Target, a HAD-IA family hydrolase from Leeia (possibly one domain of it): MPADTHRPFDLVVFDWDGTLMDSTAAIVQALQLAFERMGLPVPEKKACQHVIGLGLIDAMAYLAPALAETDHKQIAVHYREAYFATSQTLVLYDGANALLDELEQQGYYLAVATGKSRRGLNEALEVSGLQNRFHATRCADESFSKPNPAMLFDVMDRVGVSSARTIMIGDTTHDLRMAEAAGTAALGLTHGAHDLAALQAVPHLAILDDLPAIQQWLKAYRPG
Starting binder, an 83-residue minibinder: SAKEKRKRLKEKIDELKNADPENISEVIKDADEFEEEFIEAMAADLEDGEDEDEEDSFTDEDLDEFEEFERLLNRRLAEQQSQ

This is the structural model for those sequences.
């Protein structure tokens, strides 16, 4: 098979939670436990799913807009404790390693843009064995939260690739809106936090069900 | 205790601020372990359930200082990644 093709992208940027890491149920549970421990009305699952991918303080402001900033900080303490209790048992979605292996073999730059803190991402990379798989990573605490395009611009600058040759892969509308704001292509994934109907409402090249489908789509896609 | 954790928090902040490049990896490792200890202590203090009868409890000022600690730790970790 020919190794060289006129592929349209050089940089593939992944979200982490709900995209590569099968973590959305654990995040929802930790958010709900945090509100319960504070004696607050527990947010519905859909509201918790909505905030996945945002920075933690922005997520608290969305879930509890009437509460003071100090209450948000206290909820966040409970969330962090609850999430950590389960995070060590989380696994990558099926096909994650195979996808990254294939893209690396084809010469793509690989990056992560995540709402996790730097500490949280570093821990997740170590636990999953992906510590050295990405050419660039950016976290919300180093930049601005999705849908702000800053994290994408940062990874693009780090590897020297333009928006026109960058594709963002994520499971939330926050990912797709970030890609739109950055002028990059985007793929949505239905296996994570946001459902098909939500993803369809935001610009994208395709919406796919899982990581093996991404691999096939990237191999086949040729604009024009 | 909250009192001891508060004292150690101030020490960890100073260590992160002042670490030399040759010592930063060890300082980060110690700070990372301390972060988990501090979060667990704060969560226990904040719960409505039966708590331990400790005289000290965490304050809003402690939450603010812990955020400074986290910002410093994350910054140092990010600096390490760009190596």
């Amino acid at each position: 098979m020919p190794a060289d093709t006129h592929r349209p992208f050089d940089l593939v940027v992944f979200d982490w939670d709900g995209t590569l890491m099968d973590s959305t149920a654990a995040i929802v549970q930790a958010l709900q436990l945090a509100f319960e421990r504070m004696g607050l009305p527990v947010p519905e699952k859909k509201a918790c799913q909505h905030v996945i991918g945002l920075g933690l303080i922005d997520a608290m402001a969305y879930l509890a807009p009437a509460l003071a900033e100090t209450d948000h900080k206290q909820i966040a303490v409970h969330y962090r404790e609850a999430y950590f209790a389960t995070s060590q048992t989380l696994v990558l979605y099926d096909g994650a390693n195979a996808l990254l292996d294939e893209l690396e073999q084809q010469g793509y730059y690989l990056a992560v843009a995540t709402g996790k803190s730097r500490r949280g991402l570093n821990e997740a990379l170590e636990v999953s064995g992906l510590q050295n798989r990405f050419h660039a990573t950016r976290c919300a605490d180093e930049s601005f939260s999705k849908p702000n395009p800053a994290m994408l611009f940062d990874v693009m600058d780090r590897v020297g690739v333009s928006s026109a040759r960058t594709i963002m892969i994520g499971d939330t509308t926050h990912d797709l809106r970030m890609a739109e704001a950055a002028g990059t292509a985007a793929l949505g994934l239905t296996h994570g936090a946001h459902d098909l109907a939500a993803l369809q409402a935001v610009p994208h090249l395709a919406i796919l069900d899982d990581l093996p489908a991404i691999q096939q789509w990237l191999k086949a896609y040729r604009p024009g | 205790s909250a009192k001891e954790k508060r004292k150690r928090l101030k020490e960890k902040i100073d260590e992160l601020k002042n670490a030399d490049p040759e010592n930063i990896s060890e300082v980060i490792k110690d700070a990372d372990e301390f972060e988990e200890e501090f979060i667990e202590a704060m969560a226990a203090d904040l719960e409505d359930g039966e708590d331990e009868d400790e005289e000290d409890s965490f304050t809003d000022e402690d939450l603010d200082e812990f955020e400074e600690f986290e910002r410093l730790l994350n910054r140092r970790l990010a600096e390490q990644q760009s190596q």

Enzymes of the HAD family typically act on phosphate-bearing substrates. The site studied here was mostly helical. On the target it offered the positive residues R37, K73, R80, R118 and R119, the negative residues E81, E123, D141 and E142, and a smaller nonpolar share that included V77 and F84. The binder met it with two helices. On helix 2, D32 and E35 formed salt bridges with the target's R119, E47 paired with R37, and M42 and L46 rested on V77. On helix 3, D64 and E67 paired with K73, E70 paired with R80, and N74 and L77 sat near R118 and R119. All structures and outcomes here were computed, not measured, so real binding could differ from what the models predicted.

Each variant below was built on the reference, meaning the best design up to that point.

## Variant 1: I39->T, L46->F, E70->D

Three mutations came together. On helix 2 of the binder, I39 packed on the target's R80 and E81, and L46 packed on Q74, V77 and H78. On helix 3, E70 held a salt bridge with R80.

The predicted affinity conferred by I39->T, L46->F and E70->D exceeded that of the starting design, so this variant became the reference. T39 kept only E81, F46 kept Q74 and V77, and D70 kept the salt bridge. N74 lost a hydrogen bond to D141. The binder's E36 no longer sat close to the target's like-charged E123, which may have helped, but the contacts did not clearly explain the gain.

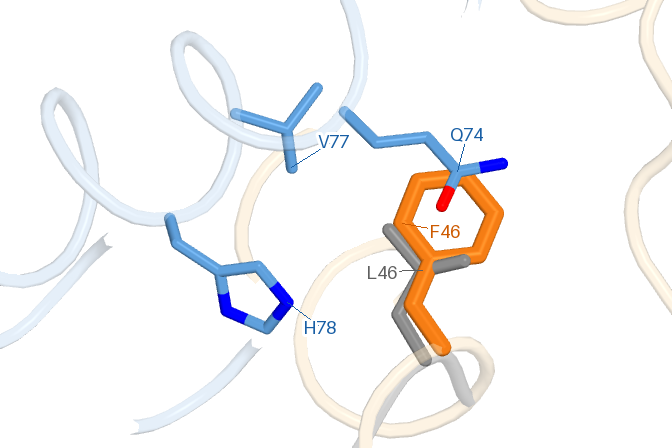
Close-up of L46->F with the target's Q74, V77 and H78; the old side chain is gray, the new one orange and the target residues blue. These views use one predicted model apiece and draw its polar contacts as dashes; the text goes by what most predictions agree on, which may be fewer bonds.

## Variant 2: E40->K

This was a single mutation on helix 2. The binder's E40 sat close to the target's E81, negative beside negative.

E40->K, binder against the target: a predicted improvement on the reference, and it was carried forward. K40 only grazed E81, so the likelier benefit was the removal of a like-charge clash rather than a strong new contact. Because nothing else changed, the gain belonged to this mutation.

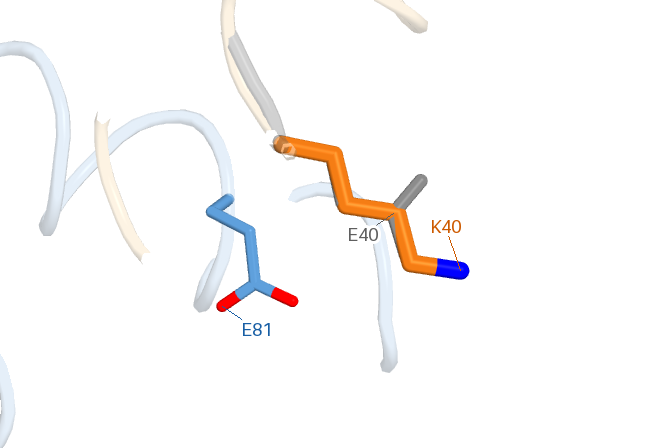
Close-up of E40->K beside the target's E81.

## Variant 3: T39->A, A43->R, E67->R

On helix 2, T39 and A43 both packed on the target's E81. On helix 3, E67 formed a salt bridge with K73.

The modeled complex suggested that T39->A, A43->R and E67->R, versus the reference, greatly loosened binding to the target. The reference stayed as it was. The binder could no longer be placed with confidence, so no new contacts could be read. R67 would have set a positive charge against the positive K73, a plausible contributor, but the three mutations were not separated.

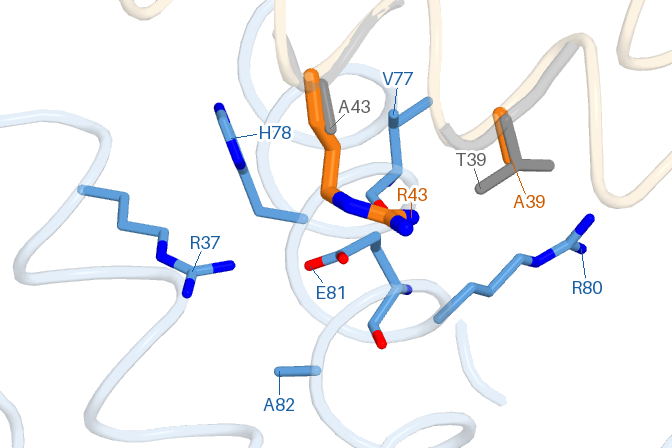
Close-up of A43->R and T39->A, laid onto the earlier design's pose, with the target's R37, V77, H78, R80, E81 and A82.

## Variant 4: D70->L, N74->D

Both mutations were on helix 3. D70 formed a salt bridge with the target's R80. The side chain of N74 hydrogen-bonded to the backbone of R118 and R119 and packed on R118 and D141.

The predicted affinity conferred by D70->L and N74->D trailed that of the reference, which was kept. L70 packed on R80 without a salt bridge, while the binder's E67 switched its own salt bridge from K73 to R80. D74 kept the bond to the backbone of R119, lost the one to R118, and sat close to the like-charged D141. Giving up charge pairing and hydrogen bonding may have cost something here, but the pair could not be split.

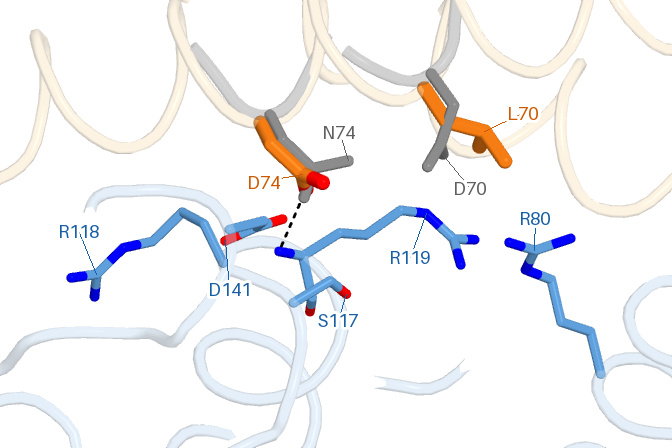
Close-up of N74->D and D70->L with the target's R80, S117, R118, R119 and D141.

## Variant 5: E35->D, F46->L, L77->G

On helix 2, E35 formed salt bridges with the target's R80 and R119, and F46 packed on Q74 and V77. On helix 3, L77 packed on R119.

E35->D, F46->L and L77->G, binder against the target: a large predicted regression from the reference, which was retained. The model gave no trustworthy placement of the binder, and so no contacts to compare. Glycine has no side chain to replace leucine's nonpolar bulk, which may have contributed, though the blame could not be assigned among the three.

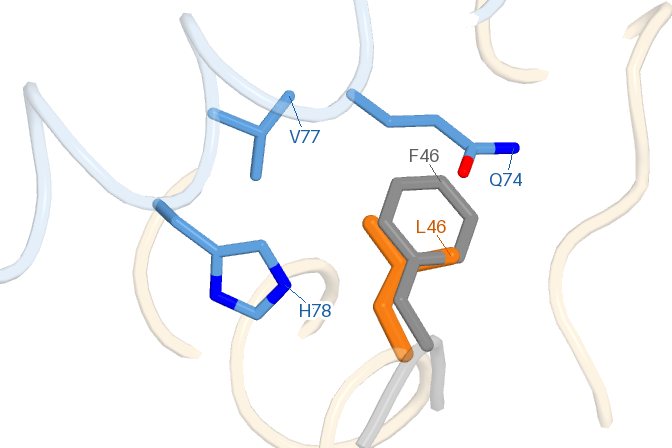
Close-up of F46->L with the target's Q74, V77 and H78.

## Variant 6: E35->D, M42->L, A43->G

All three mutations were on helix 2. E35 held its salt bridges with the target's R80 and R119, M42 packed on V77, and A43 packed on E81.

The modeled complex suggested that E35->D, M42->L and A43->G, versus the reference, loosened binding to the target. The reference did not change. D35 kept both salt bridges and L42 kept V77, but G43 made only marginal contact with V77, H78 and E81. F46 gained packing on H78, and L63 lost its packing on K73. The smaller residue at 43 may have left less to pack, although no single mutation was isolated.

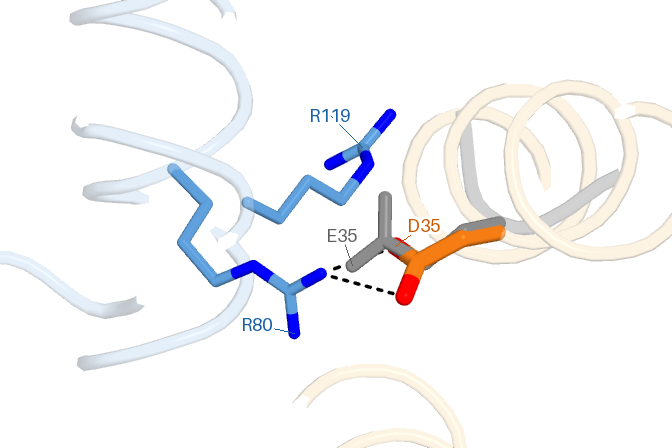
Close-up of E35->D with the target's R80 and R119.

## Variant 7: E36->R, N74->D

On helix 2, E36 packed on the target's F84. On helix 3, N74 bonded to the backbone of R118 and R119 and packed on R118 and D141.

The predicted affinity conferred by E36->R and N74->D trailed that of the reference, which remained in place. R36 still packed on F84. D74 kept a bond to the backbone of R119 but lay close to the like-charged D141. Elsewhere K40 packed on E81, D70 formed a salt bridge with R119, and L73 packed on R119, while T39 lost E81. D32 also lost the hydrogen bond its backbone had made to R119, a possible part of the cost.

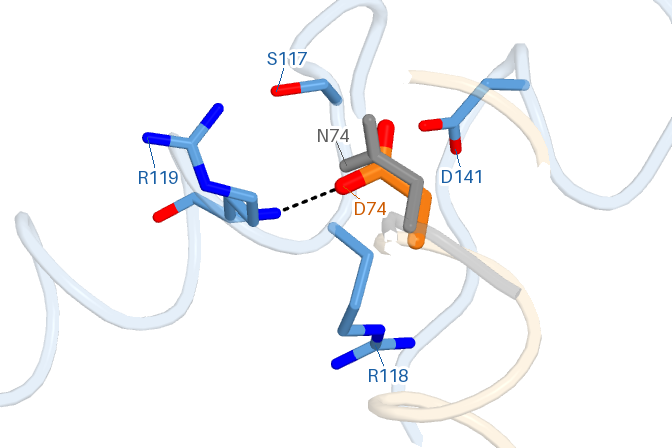
Close-up of N74->D with the target's S117, R118, R119 and D141.

## Variant 8: M42->L, L63->D

M42, on helix 2, packed on the target's V77. L63, on helix 3, packed on K73.

M42->L and L63->D, binder against the target: a large predicted regression from the reference, which was not replaced. The binder's position became too uncertain to interpret. Replacing nonpolar L63 with a charged residue may have cost more packing than attraction to K73 returned, but the pairing left this unproven.

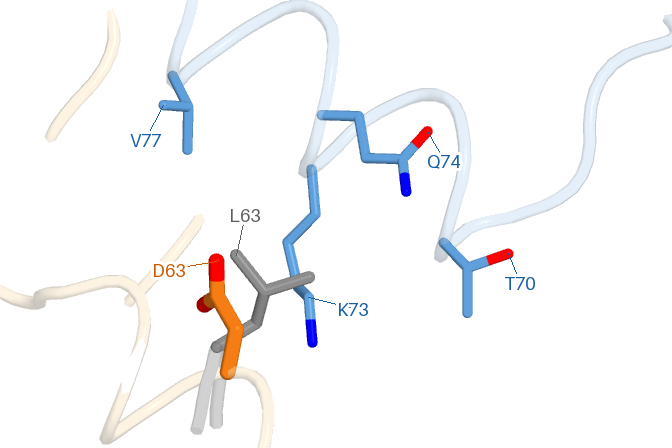
Close-up of L63->D with the target's T70, K73, Q74 and V77.

## Variant 9: E36->R, N74->V

E36 packed on the target's F84, and N74 made its side-chain bonds to the backbone of R118 and R119 while packing on R118 and D141.

The modeled complex suggested that E36->R and N74->V, versus the reference, greatly loosened binding to the target. The reference held. Again no reliable pose emerged. Valine's side chain cannot form hydrogen bonds, so losing those made by N74 was a likely factor, though E36->R changed at the same time.

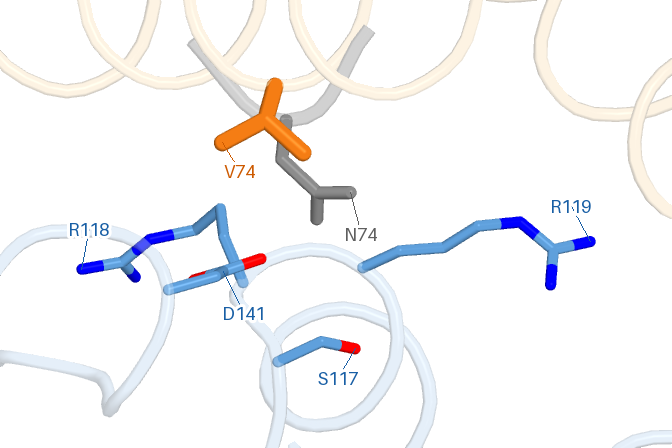
Close-up of N74->V with the target's S117, R118, R119 and D141.

## Variant 10: F46->Y, Q81->R

F46, on helix 2, packed on the target's Q74 and V77. Q81, on helix 3, packed on R118 and N122.

The predicted affinity conferred by F46->Y and Q81->R trailed that of the reference, which was kept. Y46 packed on M38, Q74 and H78 but no longer on V77, which T39 now touched instead. R81 still packed on R118, now with positive charge near positive charge, a plausible penalty. The two mutations were not tested apart.

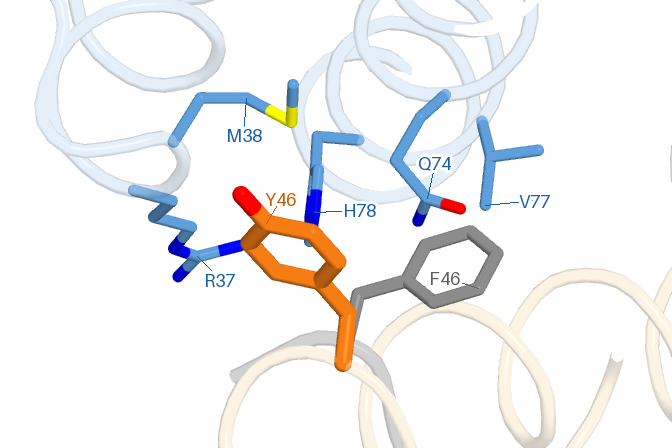
Close-up of F46->Y with the target's R37, M38, Q74, V77 and H78.

## Variant 11: E36->R, E67->D

E36 packed on the target's F84, and E67, on helix 3, formed a salt bridge with K73.

E36->R and E67->D, binder against the target: a predicted improvement on the reference, and the variant took its place. R36 kept F84 and formed a salt bridge with E123, despite lying close to the like-charged R119. D67 packed on K73 without the salt bridge, and K40 packed on E81. The new pairing with E123 may have helped, but E36->R had also appeared in two weaker variants, so its partners mattered.

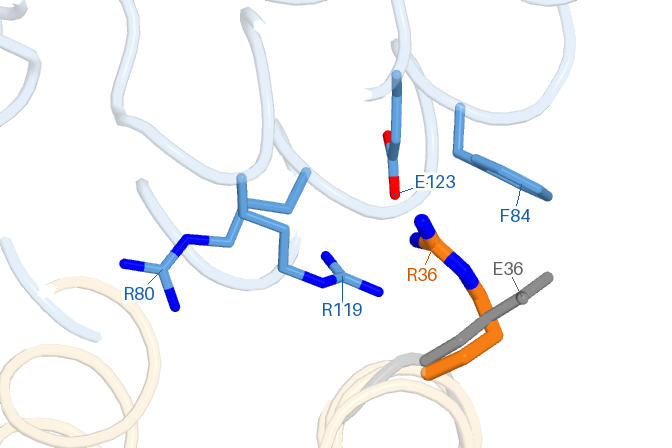
Close-up of E36->R with the target's R80, F84, R119 and E123.

## Variant 12: F66->L, D70->L, N74->D

All three mutations were on helix 3. F66 only brushed the target's R80, and D70 formed a salt bridge with it. N74 bonded to the backbone of R118 and R119 and packed on D141.

The modeled complex suggested that F66->L, D70->L and N74->D, versus the reference, tightened binding to the target. This variant became the reference. L66 lightly touched V77 and R80, L70 packed on R80, and L73 gained packing on R119, while K40 lost E81. D74 kept its bond to the backbone of R119, still near the like-charged D141. D70->L and N74->D had lost ground together in variant 4, so F66->L or the altered residues at 36 and 67 may have made the difference. The contacts did not say which.

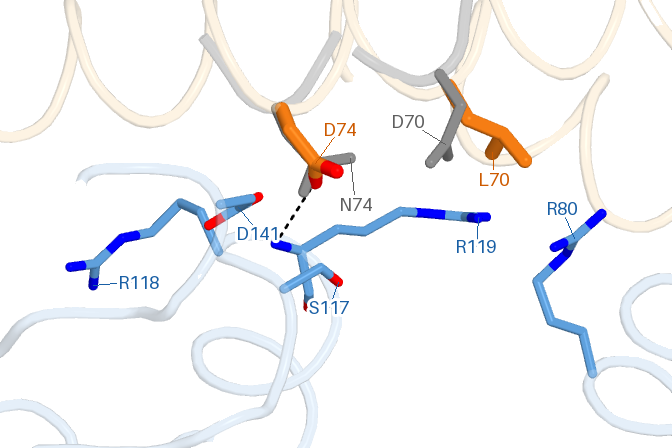
Close-up of N74->D and D70->L with the target's R80, S117, R118, R119 and D141.

## Variant 13: A44->E

A44, on helix 2, made no steady contact with the target.

The predicted affinity conferred by A44->E roughly equaled that of the reference, which was left unchanged. E44 made no steady contact either, which fits the flat result. D67 regained a salt bridge with K73, without a visible benefit overall.

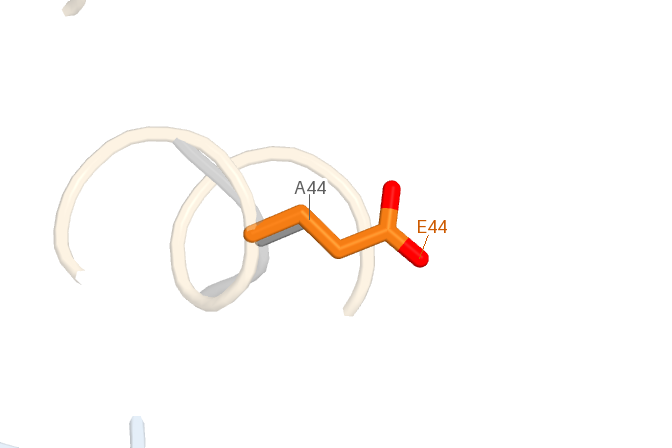
Close-up of A44->E, where no target residue is close enough to be drawn.

## Variant 14: E35->D

This time E35->D stood alone. E35 formed salt bridges with the target's R80 and R119 and packed on R119.

E35->D, binder against the target: a predicted regression from the reference, which was kept. D35 retained all of those contacts, and T39 even gained packing and a hydrogen bond on R80, so the contact list did not explain the loss. Aspartate's shorter side chain may have held the two arginines less well.

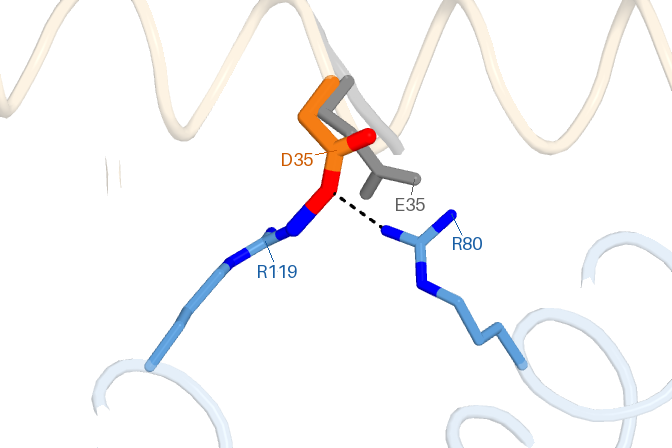
Close-up of E35->D with the target's R80 and R119.

## Variant 15: E35->D, D45->S, D60->P

On helix 2, E35 held R80 and R119 of the target, and D45 made no steady contact. On helix 3, D60 packed on T70.

The modeled complex suggested that E35->D, D45->S and D60->P, versus the reference, loosened binding to the target. The reference stood. D35 kept its salt bridges, S45 still touched nothing steadily, and P60 still packed on T70. T39 gained a hydrogen bond to R80, and F46 gained packing on H78. The shorter acid at 35 may again have contributed, in line with variant 14, but the other two mutations were not isolated.

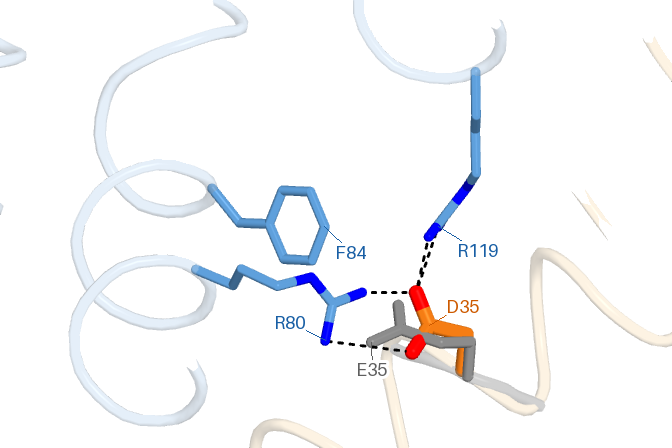
Close-up of E35->D with the target's R80, F84 and R119.

## The final design

The best design overall was variant 12, predicted to be far better than the starting binder, with a confidently modeled interface: SAKEKRKRLKEKIDELKNADPENISEVIKDADEFEREFTKAMAADFEDGEDEDEEDSFTDEDLDELDEFLRLLDRRLAEQQSQ

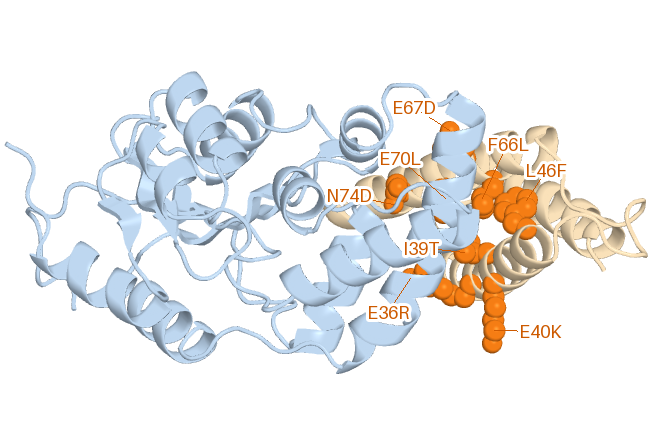
The whole final complex, with the target pale blue, the binder pale orange, and the side chains that differ from the start shown as orange spheres.

## What this target wants from a binder

The predictions favored matching the target's charges. Acids at 32 and 35 faced R119, with 35 also reaching R80, and glutamate at 35 was preferred to aspartate, a result one variant isolated. Acids at 47 and 64 paired with R37 and K73. Lysine at 40 was favored over glutamate near E81, also on isolated evidence. Arginine at 36 could pair with E123, but it helped only alongside E67->D.

Nonpolar contacts mattered too. The predictions favored keeping methionine at 42 and phenylalanine at 46 near V77, leucine at 63 near K73, and leucine at 77 near R119. Alternatives there fared worse, but always in combination. Alanine at 43 looked better than glycine or arginine, with the same doubt. Position 74 favored a side chain able to hydrogen-bond to the backbone of R119. Both asparagine and aspartate did so, and aspartate's success depended on its companions, as did leucine's at 70.

The predictions advised against positive charge at 67 or 81, beside K73 and R118, and against valine at 74, though none of these was tested alone. Position 44 appeared free to vary.